Mutating a minibinder against a putative Bacillaceae phosphoesterase

The binder covered a surface of the putative phosphoesterase SAMN05421503_2290 formed by neighbouring strands, the loops around them and an adjacent helix. The target sequence may represent just one domain of that protein. All structures and binding effects here came from computation, with no measurement behind them.

Target sequence: MNYTIAFFPSEHVQQEANSYRKRFDAAYALIKPHVKIRQPFTLNENELIDAVSELKRIARDTAPFSYTIEKVSTFAPAHNTLYFKVSPTEDLVNLHERLYQGFFDGEKKYNFVPHITIAQELSNGEYADLHGTLKLKTFQFHEEVTQFHLLEQQTDGKWTVKESFTLGEE

Starting minibinder, 84 residues: QEDPREAIRKVKLLAIGIYIKEGDMDKDVLPESVREEAQEALESGEAREILKKFLGLDLSPEEKEEKLREKVKAFLKELGFLVQ

Predicted complex (target, then binder):
Amino acid sequence: MNYTIAFFPSEHVQQEANSYRKRFDAAYALIKPHVKIRQPFTLNENELIDAVSELKRIARDTAPFSYTIEKVSTFAPAHNTLYFKVSPTEDLVNLHERLYQGFFDGEKKYNFVPHITIAQELSNGEYADLHGTLKLKTFQFHEEVTQFHLLEQQTDGKWTVKESFTLGEE
Amino acid sequence: QEDPREAIRKVKLLAIGIYIKEGDMDKDVLPESVREEAQEALESGEAREILKKFLGLDLSPEEKEEKLREKVKAFLKELGFLVQ
């Protein structure tokens, strides 16, 4: 089974992201707005048990934290992708790093740029129009992370929450 | 220095520096060492002269900009920088 680890922004930020995603992101049908903190990986049934146990430990040892979204940014020219840029706070970066250690050890293929995708696989014309408008916008979203989630990919390609993990165990 | 590979690398780094300065690329996708090289290229008269000779052009026209974007895209792939 394919898994990833993510958290979800507030309903307000999800609505803002979805206002672009409906038209500009085919993943709109497969997964709701999210911040991915661990790239996808595979687990068998035995490994899943150990993964859940480790994620409980990581969550217990991580205090709730906050982040901000102040602008739209881009992965261009590598990819014509636009996103709400999520502030890479120390707490968020540390959580991400722990998800590549020990049981979750793995190759980091990317620098960690936390984000909420709002458009992807844009044509060059679509990218120029949409980025030109959105790069001028500013935002003041203040968000709090109290949980992260293990997401499981179904046979139809949709991602569903397999398990949720509350930070700090209260 | 006349090493064609190094000259081409400097041109690509200059383009990256310009894109970051103009808000057309997110600097955080790059390792710090590459960001520093791009900034050095942006500040270097040498990199600009090499670009002019390599392209036979100034950086202004839209068609030349599209060609440059494709070269930078290929360079990022060569460096192994993938995005989430």
């Amino acid at each position: 089974m394919n898994y990833t680890i993510a958290f979800f922004p507030s309903e307000h930020v999800q609505q803002e992201a979805n206002s672009y995603r409906k038209r500009f992101d085919a993943a709109y049908a497969l997964i709701k707005p999210h911040v991915k903190i661990r790239q996808p990986f595979t687990l068998n049934e035995n490994e899943l048990i150990d993964a859940v146990s480790e994620l409980k430990r990581i969550a217990r040892d991580t205090a709730p934290f906050s982040y901000t979204i102040e602008k739209v940014s881009t992965f261009a020219p590598a990819h014509n992708t636009l996103y709400f840029k999520v502030s890479p706070t120390e707490d968020l970066v540390n959580l991400h790093e722990r998800l590549y250690q020990g049981f979750f050890d793995g190759e980091k293929k990317y620098n960690f740029v936390p984000h909420i995708t709002i458009a992807q696989e844009l044509s060059n014309g679509e990218y120029a129009d949409l980025h030109g408008t959105l790069k001028l916008k500013t935002f003041q979203f203040h968000e709090e992370v109290t949980q992260f989630h293990l997401l499981e990919q179904q046979t139809d390609g949709k991602w569903t929450v397999k398990e949720s993990f509350t930070l700090g165990e209260e | 220095q006349e090493d064609p590979r190094e000259a081409i690398r400097k041109v690509k780094l200059l383009a990256i520096g310009i894109y970051i300065k103009e808000g057309d690329m997110d600097k955080d996708v790059l390792p710090e060492s590459v960001r520093e090289e791009a900034q050095e290229a942006l500040e270097s008269g040498e990199a600009r002269e090499i670009l002019k000779k390599f392209l036979g052009l100034d950086l202004s026209p839209e068609e030349k900009e599209e060609k440059l974007r494709e070269k930078v895209k290929a360079f990022l792939k060569e460096l192994g920088f993938l995005v989430q």

Mutations always refer to the binder, and target residues are identified as such. Each variant was built on and compared with the reference, the leading design at that point, which was initially the starting sequence.

Variant 1. D28K underperformed the reference by a wide margin in silico. The binder's loop residue D28 had formed a salt bridge with target K85, and with lysine there the binder could not be placed reliably. Setting one positive charge against another probably replaced attraction with repulsion.

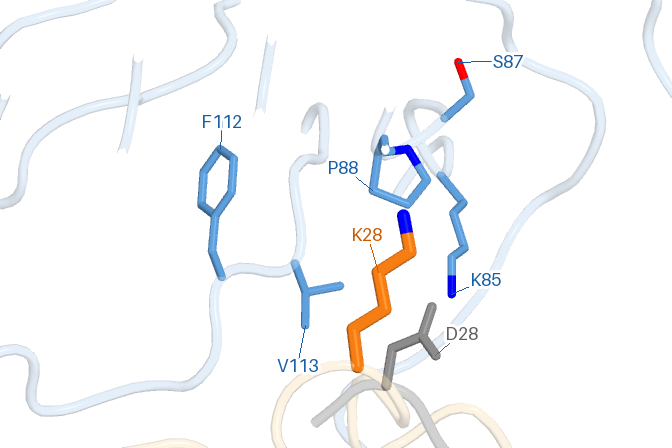
D28K overlaid on the earlier pose near target K85, F112 and V113, with the old side chain gray, the new one orange and target residues blue. Only one of the repeated predictions is pictured each time, with dashes for its possible hydrogen bonds; only those that persist from model to model count as bonds in the text.

Variant 2. Y19F/G45P/K73R outperformed the starting design in silico and became the reference. In helix 1, F19 rested against target P77 as tyrosine had, while position 45 in helix 3 made no lasting contact either way. In helix 4, K73 had lain against target P77 and A78, whereas arginine hydrogen-bonded to the target P77 backbone. Binder Q84 gained contact with target F75 and a hydrogen bond to the target N111 backbone, and binder L82 shifted from target Y110 to K109. The arginine bond was a plausible contributor, but no mutation was tested separately.

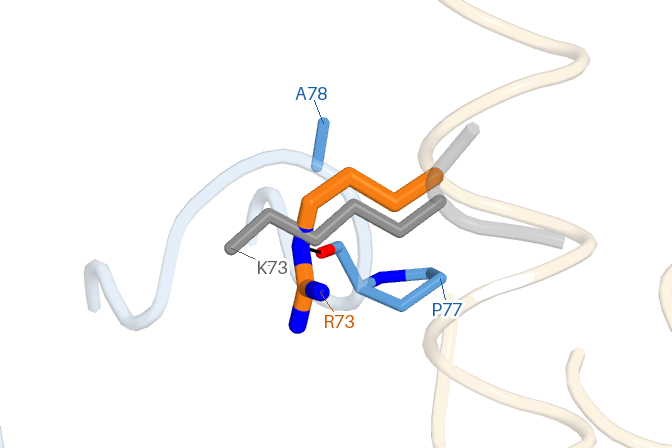
K73R beside target P77 and A78.

Variant 3. With E22S, the design underperformed in silico. E22, in helix 1, had made a backbone hydrogen bond to target K135, which serine only grazed. Binder Q84 also lost its contacts with target F75 and N111. Serine has the same backbone groups, so the effect was probably indirect, perhaps a shift of the helix.

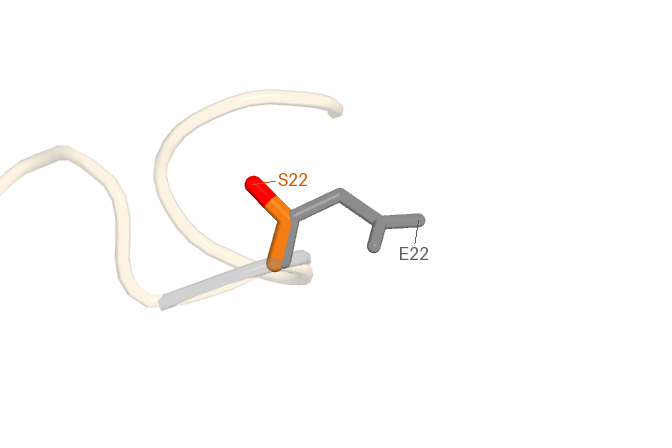
E22S, with no target residue near enough to draw.

Variant 4. L82E fell far short of the reference in silico. Leucine, in the C-terminal loop, had leaned on target K109; glutamate instead hydrogen-bonded to target Y110 and made a backbone hydrogen bond to target H79. The tail rearranged, gaining some contacts while binder V83 left target H79 and binder Q84 left target F75 and Y110. The new polar bonds apparently did not make up for the lost packing.

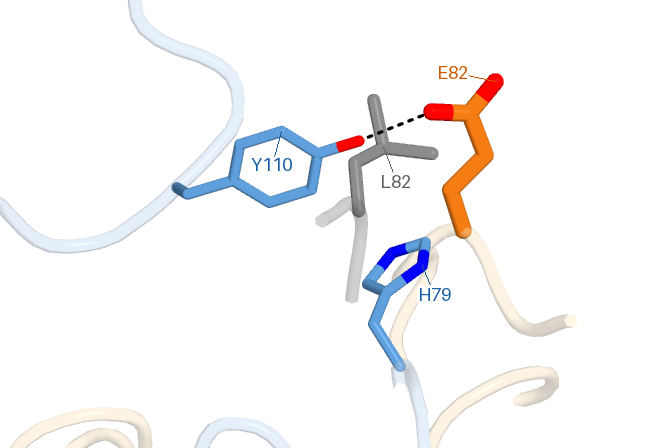
L82E near target H79 and Y110, with the old binder overlaid on the new pose.

Variant 5. I16M/E22S/K27P underperformed in silico. Positions 16 (helix 1) and 27 (loop) had no persistent target contact before or after, and S22 again lost the backbone bond to target K135. Despite new contacts elsewhere, binder R69 lost its hydrogen bond to target N80, and binder Q84 left target Y110. E22S alone could have accounted for the decline.

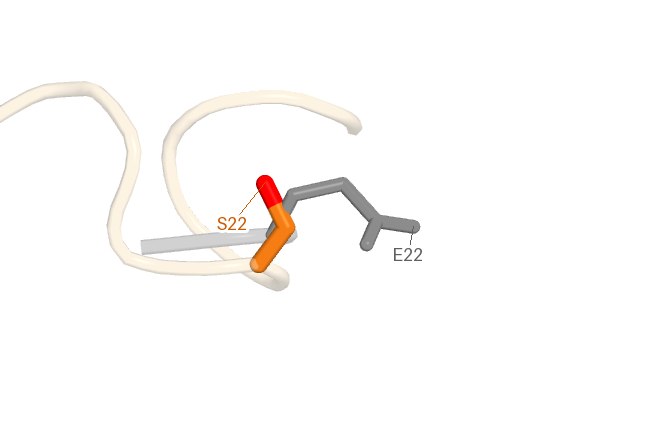
E22S in this variant, with no target residue within drawing range.

Variant 6. D28L underperformed heavily in silico. Leucine could not form aspartate's salt bridge with target K85, and no dependable binding mode emerged. Since a neutral side chain also failed, repulsion alone was unlikely to explain variant 1; the aspartate itself seemed to matter.

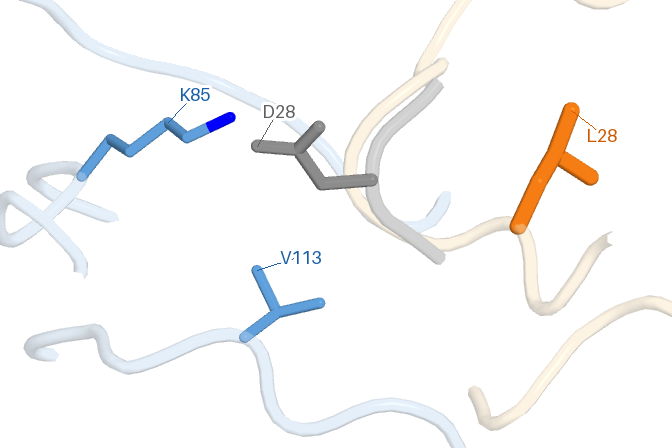
D28L overlaid on the earlier pose near target K85 and V113.

Variant 7. For F19W/E22R/D28G, the in silico result was far below the reference, and the binder's placement was uncertain. The mutations enlarged the ring beside target P77, put a positive charge near target K135 and removed the D28 salt bridge to target K85. That last loss fitted the earlier D28 results, though the other mutations may have contributed.

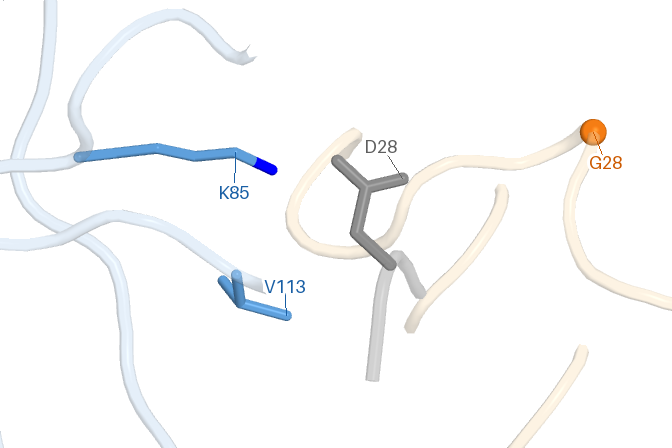
D28G superposed on the earlier pose beside target K85 and V113.

Variant 8. V72E/V83E/Q84E greatly underperformed in silico, yielding no trustworthy complex. V72 in helix 4 had touched target P77, V83 had sat against target F75 and H79, and Q84 had reached target F75, Y110, N111, V113 and H115. Burying carboxylates against this largely nonpolar and aromatic surface was probably costly.

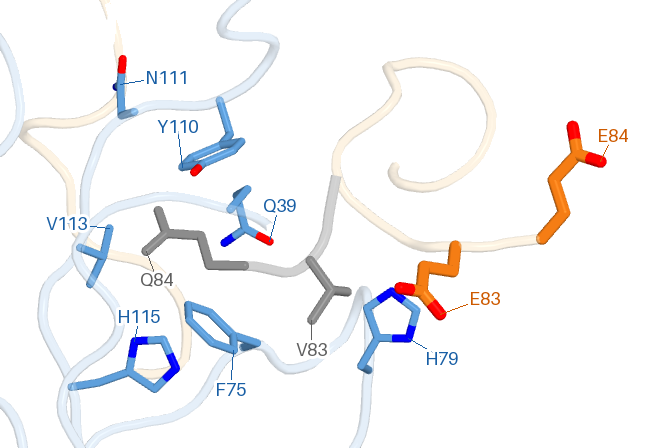
V83E and Q84E overlaid on the earlier pose near target F75, H79, Y110 and H115.

Variant 9. D26Q/L30D/V72H also underperformed severely in silico, with no well-defined pose. Loop residue D26 had hydrogen-bonded to target S73 and Y83 and formed a salt bridge with target K85, a network that a longer, neutral glutamine would struggle to reproduce. L30 had made a backbone bond to target N111, and V72 had met target P77, so the cause could not be isolated.

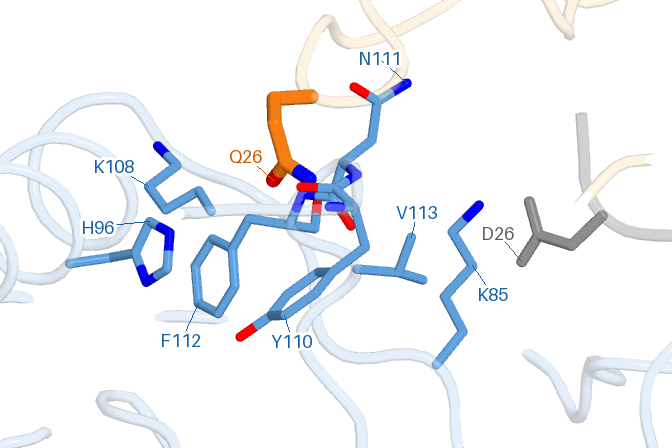
D26Q overlaid on the earlier pose near target K85, Y110, N111 and F112.

Variant 10. D24Q/E66K/L76I roughly matched the reference in silico and was not retained. Loop residue 24 exchanged its salt bridge with target K135 for glancing contacts in that area. In helix 4, position 66 lost a faint contact with target N124, and I76 kept target P77 but lost A78. The D24 salt bridge appeared dispensable here, although new contacts from binder R73 and V83 may have compensated.

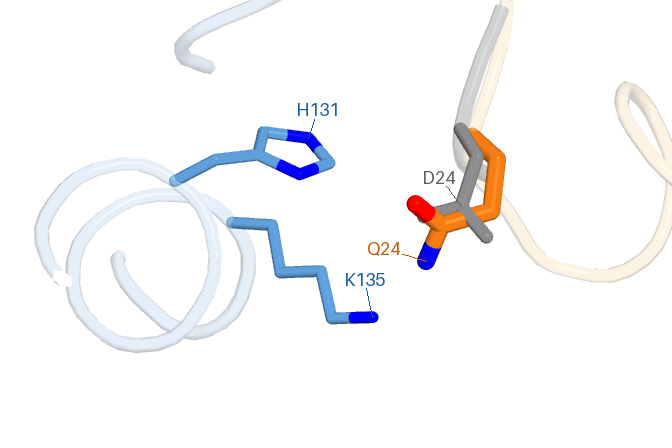
D24Q beside target H131 and K135.

Variant 11. L68M performed about level with the reference in silico and was set aside. Neither side chain at this helix 4 position engaged the target consistently, which fitted a neutral exchange of similar hydrophobic residues.

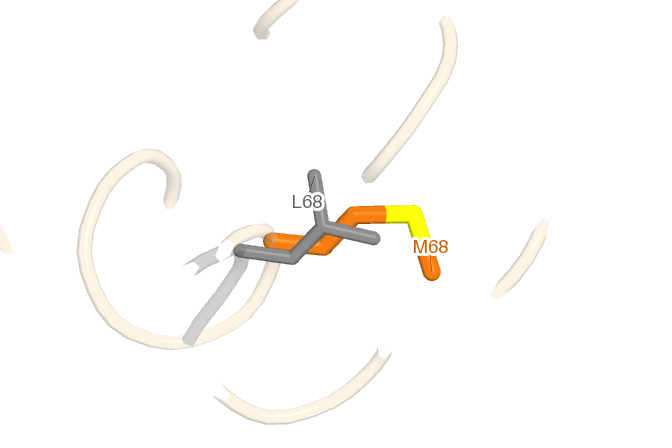
L68M, with no target residue close enough to show.

Variant 12. D24E/R69E/V72R underperformed drastically in silico, leaving the binding mode unresolved. It lengthened the acid paired with target K135, reversed the charge of R69, which had contacted target P77 and N80, and replaced the valine beside target P77 with a bulky cation. The helix 4 changes were chemically the more disruptive, but their effects were not separated.

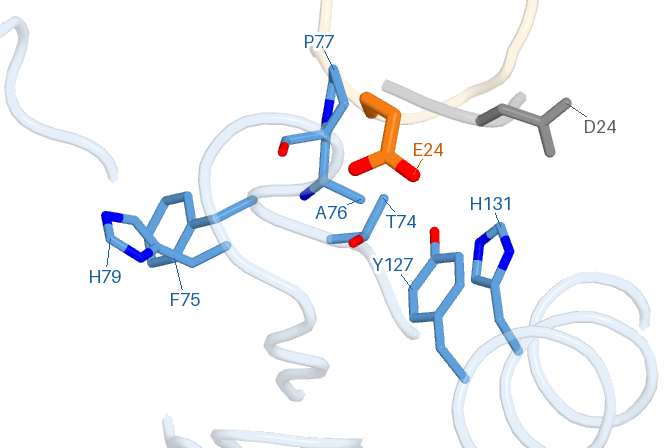
D24E overlaid on the earlier pose near target T74, A76, Y127 and H131.

Variant 13. V29S left the design far behind the reference in silico. This loop valine had nestled against target F75, and with serine no reliable pose was found. A small polar side chain probably covered the aromatic ring too poorly.

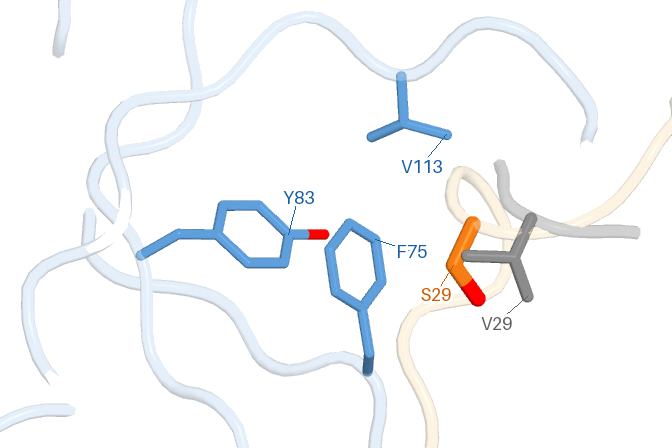
V29S near target F75, Y83 and V113.

Variant 14. E22D/R73Q/V83F underperformed in silico. D22 kept the backbone bond to target K135, Q73 still hydrogen-bonded to the target P77 backbone, and F83 added target A78 to valine's contacts with target F75 and H79. With so much preserved, the contacts did not explain the decline.

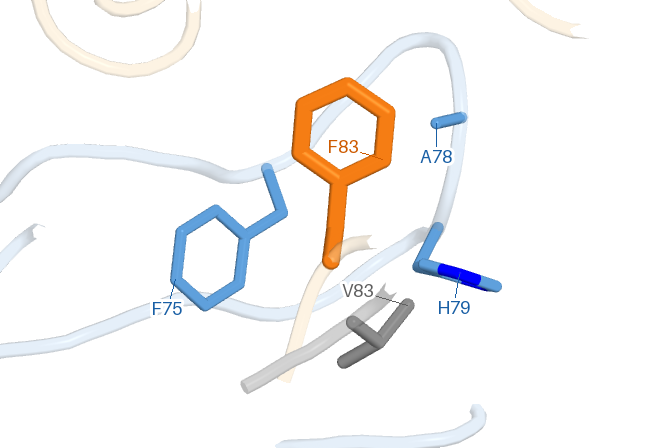
V83F beside target F75, A78 and H79.

Variant 15. F81I outperformed the reference in silico and replaced it. Phenylalanine, near the C terminus, had only brushed target K109, and isoleucine made no sustained contact. Around it, binder L82 moved from target K109 to Y110, V83 gained a backbone bond to target H79, and Q84 lost its bond to target N111. Binder D28 gained a backbone bond to target N111. The smaller, branched side chain may have helped indirectly by letting the tail settle.

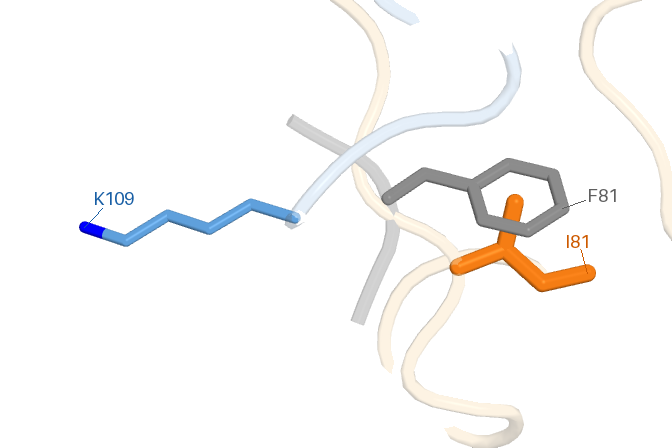
F81I near target K109.

Variant 16. D26L/L76Y/V83I underperformed the new reference greatly in silico and gave no credible pose. Leucine could not sustain the D26 network with target S73, Y83 and K85, making it a likely cause. However, larger side chains also replaced L76, which had skimmed target A78, and V83, which had fitted against target F75, A78 and H79.

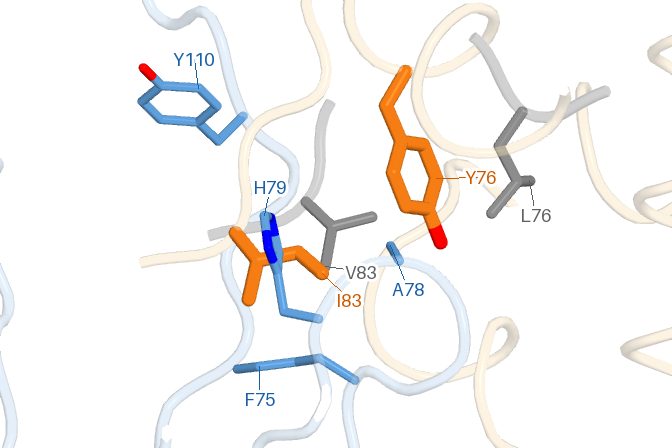
V83I and L76Y near target F75, A78, H79 and Y110.

Variant 17. In silico, R69Y/L82I/V83A underperformed by a large margin. None of the new residues held a lasting contact. R69 had engaged target P77, N80 and Y127, L82 had touched target Y110, and V83 had covered target F75, A78 and H79. Binder E22 and Q84 lost contacts too, suggesting a broad loosening of the interface.

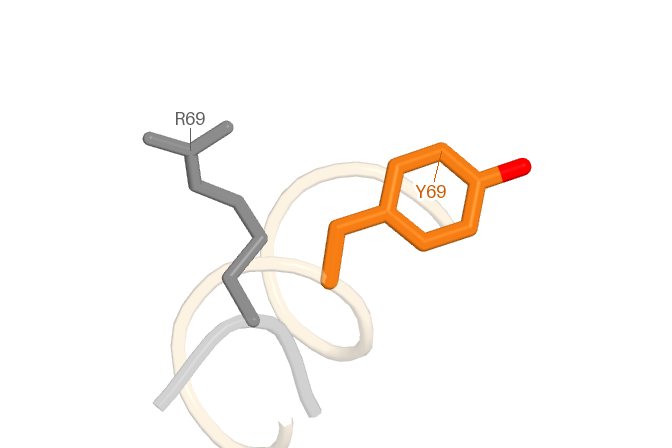
R69Y, with the old binder overlaid on the new pose and no target residue near enough to draw.

Variant 18. L82E, now alongside I81, again underperformed sharply in silico. Glutamate lay against target K109 where leucine had met target Y110, and binder V83 and Q84 lost their backbone bonds to target H79. As in variant 4, a charge here seemed to unsettle the tail.

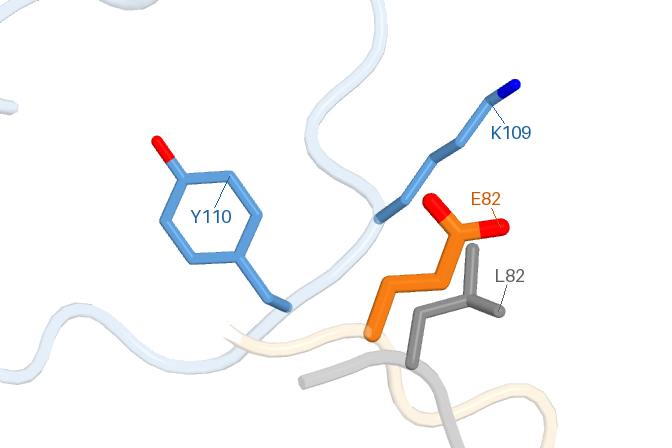
L82E beside target K109 and Y110.

The best design was variant 15, carrying Y19F/G45P/K73R/F81I. It far outperformed the start in silico, with a confidently predicted interface.

Final sequence: QEDPREAIRKVKLLAIGIFIKEGDMDKDVLPESVREEAQEALESPEAREILKKFLGLDLSPEEKEEKLREKVRAFLKELGILVQ

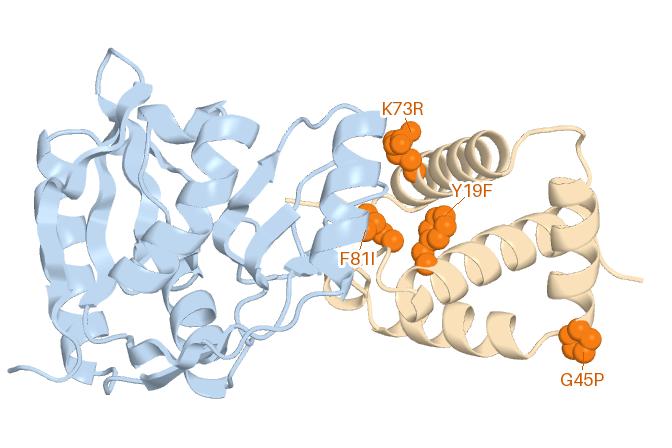
The final complex, with the target pale blue, the binder pale orange and side chains differing from the start as orange spheres.

Against this target, the predictions favored a binder loop pairing acidic and nonpolar side chains: D26 and D28 toward target K85, with D26 also bonding to target S73 and Y83, and V29 against target F75. Single mutations supported D28 and V29, while the evidence for D26 came from combinations. Glutamate was preferred over serine at 22, near target K135, whereas the D24 salt bridge seemed less important.

Around target P77, the favored design placed a compact hydrophobic V72 and arginines at 69 and 73, which bonded to target N80 and the P77 backbone, respectively; these positions were only varied in combinations. In the tail, the predictions favored I81, nonpolar L82 and V83 against target Y110, F75 and H79, and a neutral, polar Q84. They argued against removing the loop aspartates at 26 and 28, making position 29 small and polar, or introducing charge at 82 and probably at 72, 83 and 84.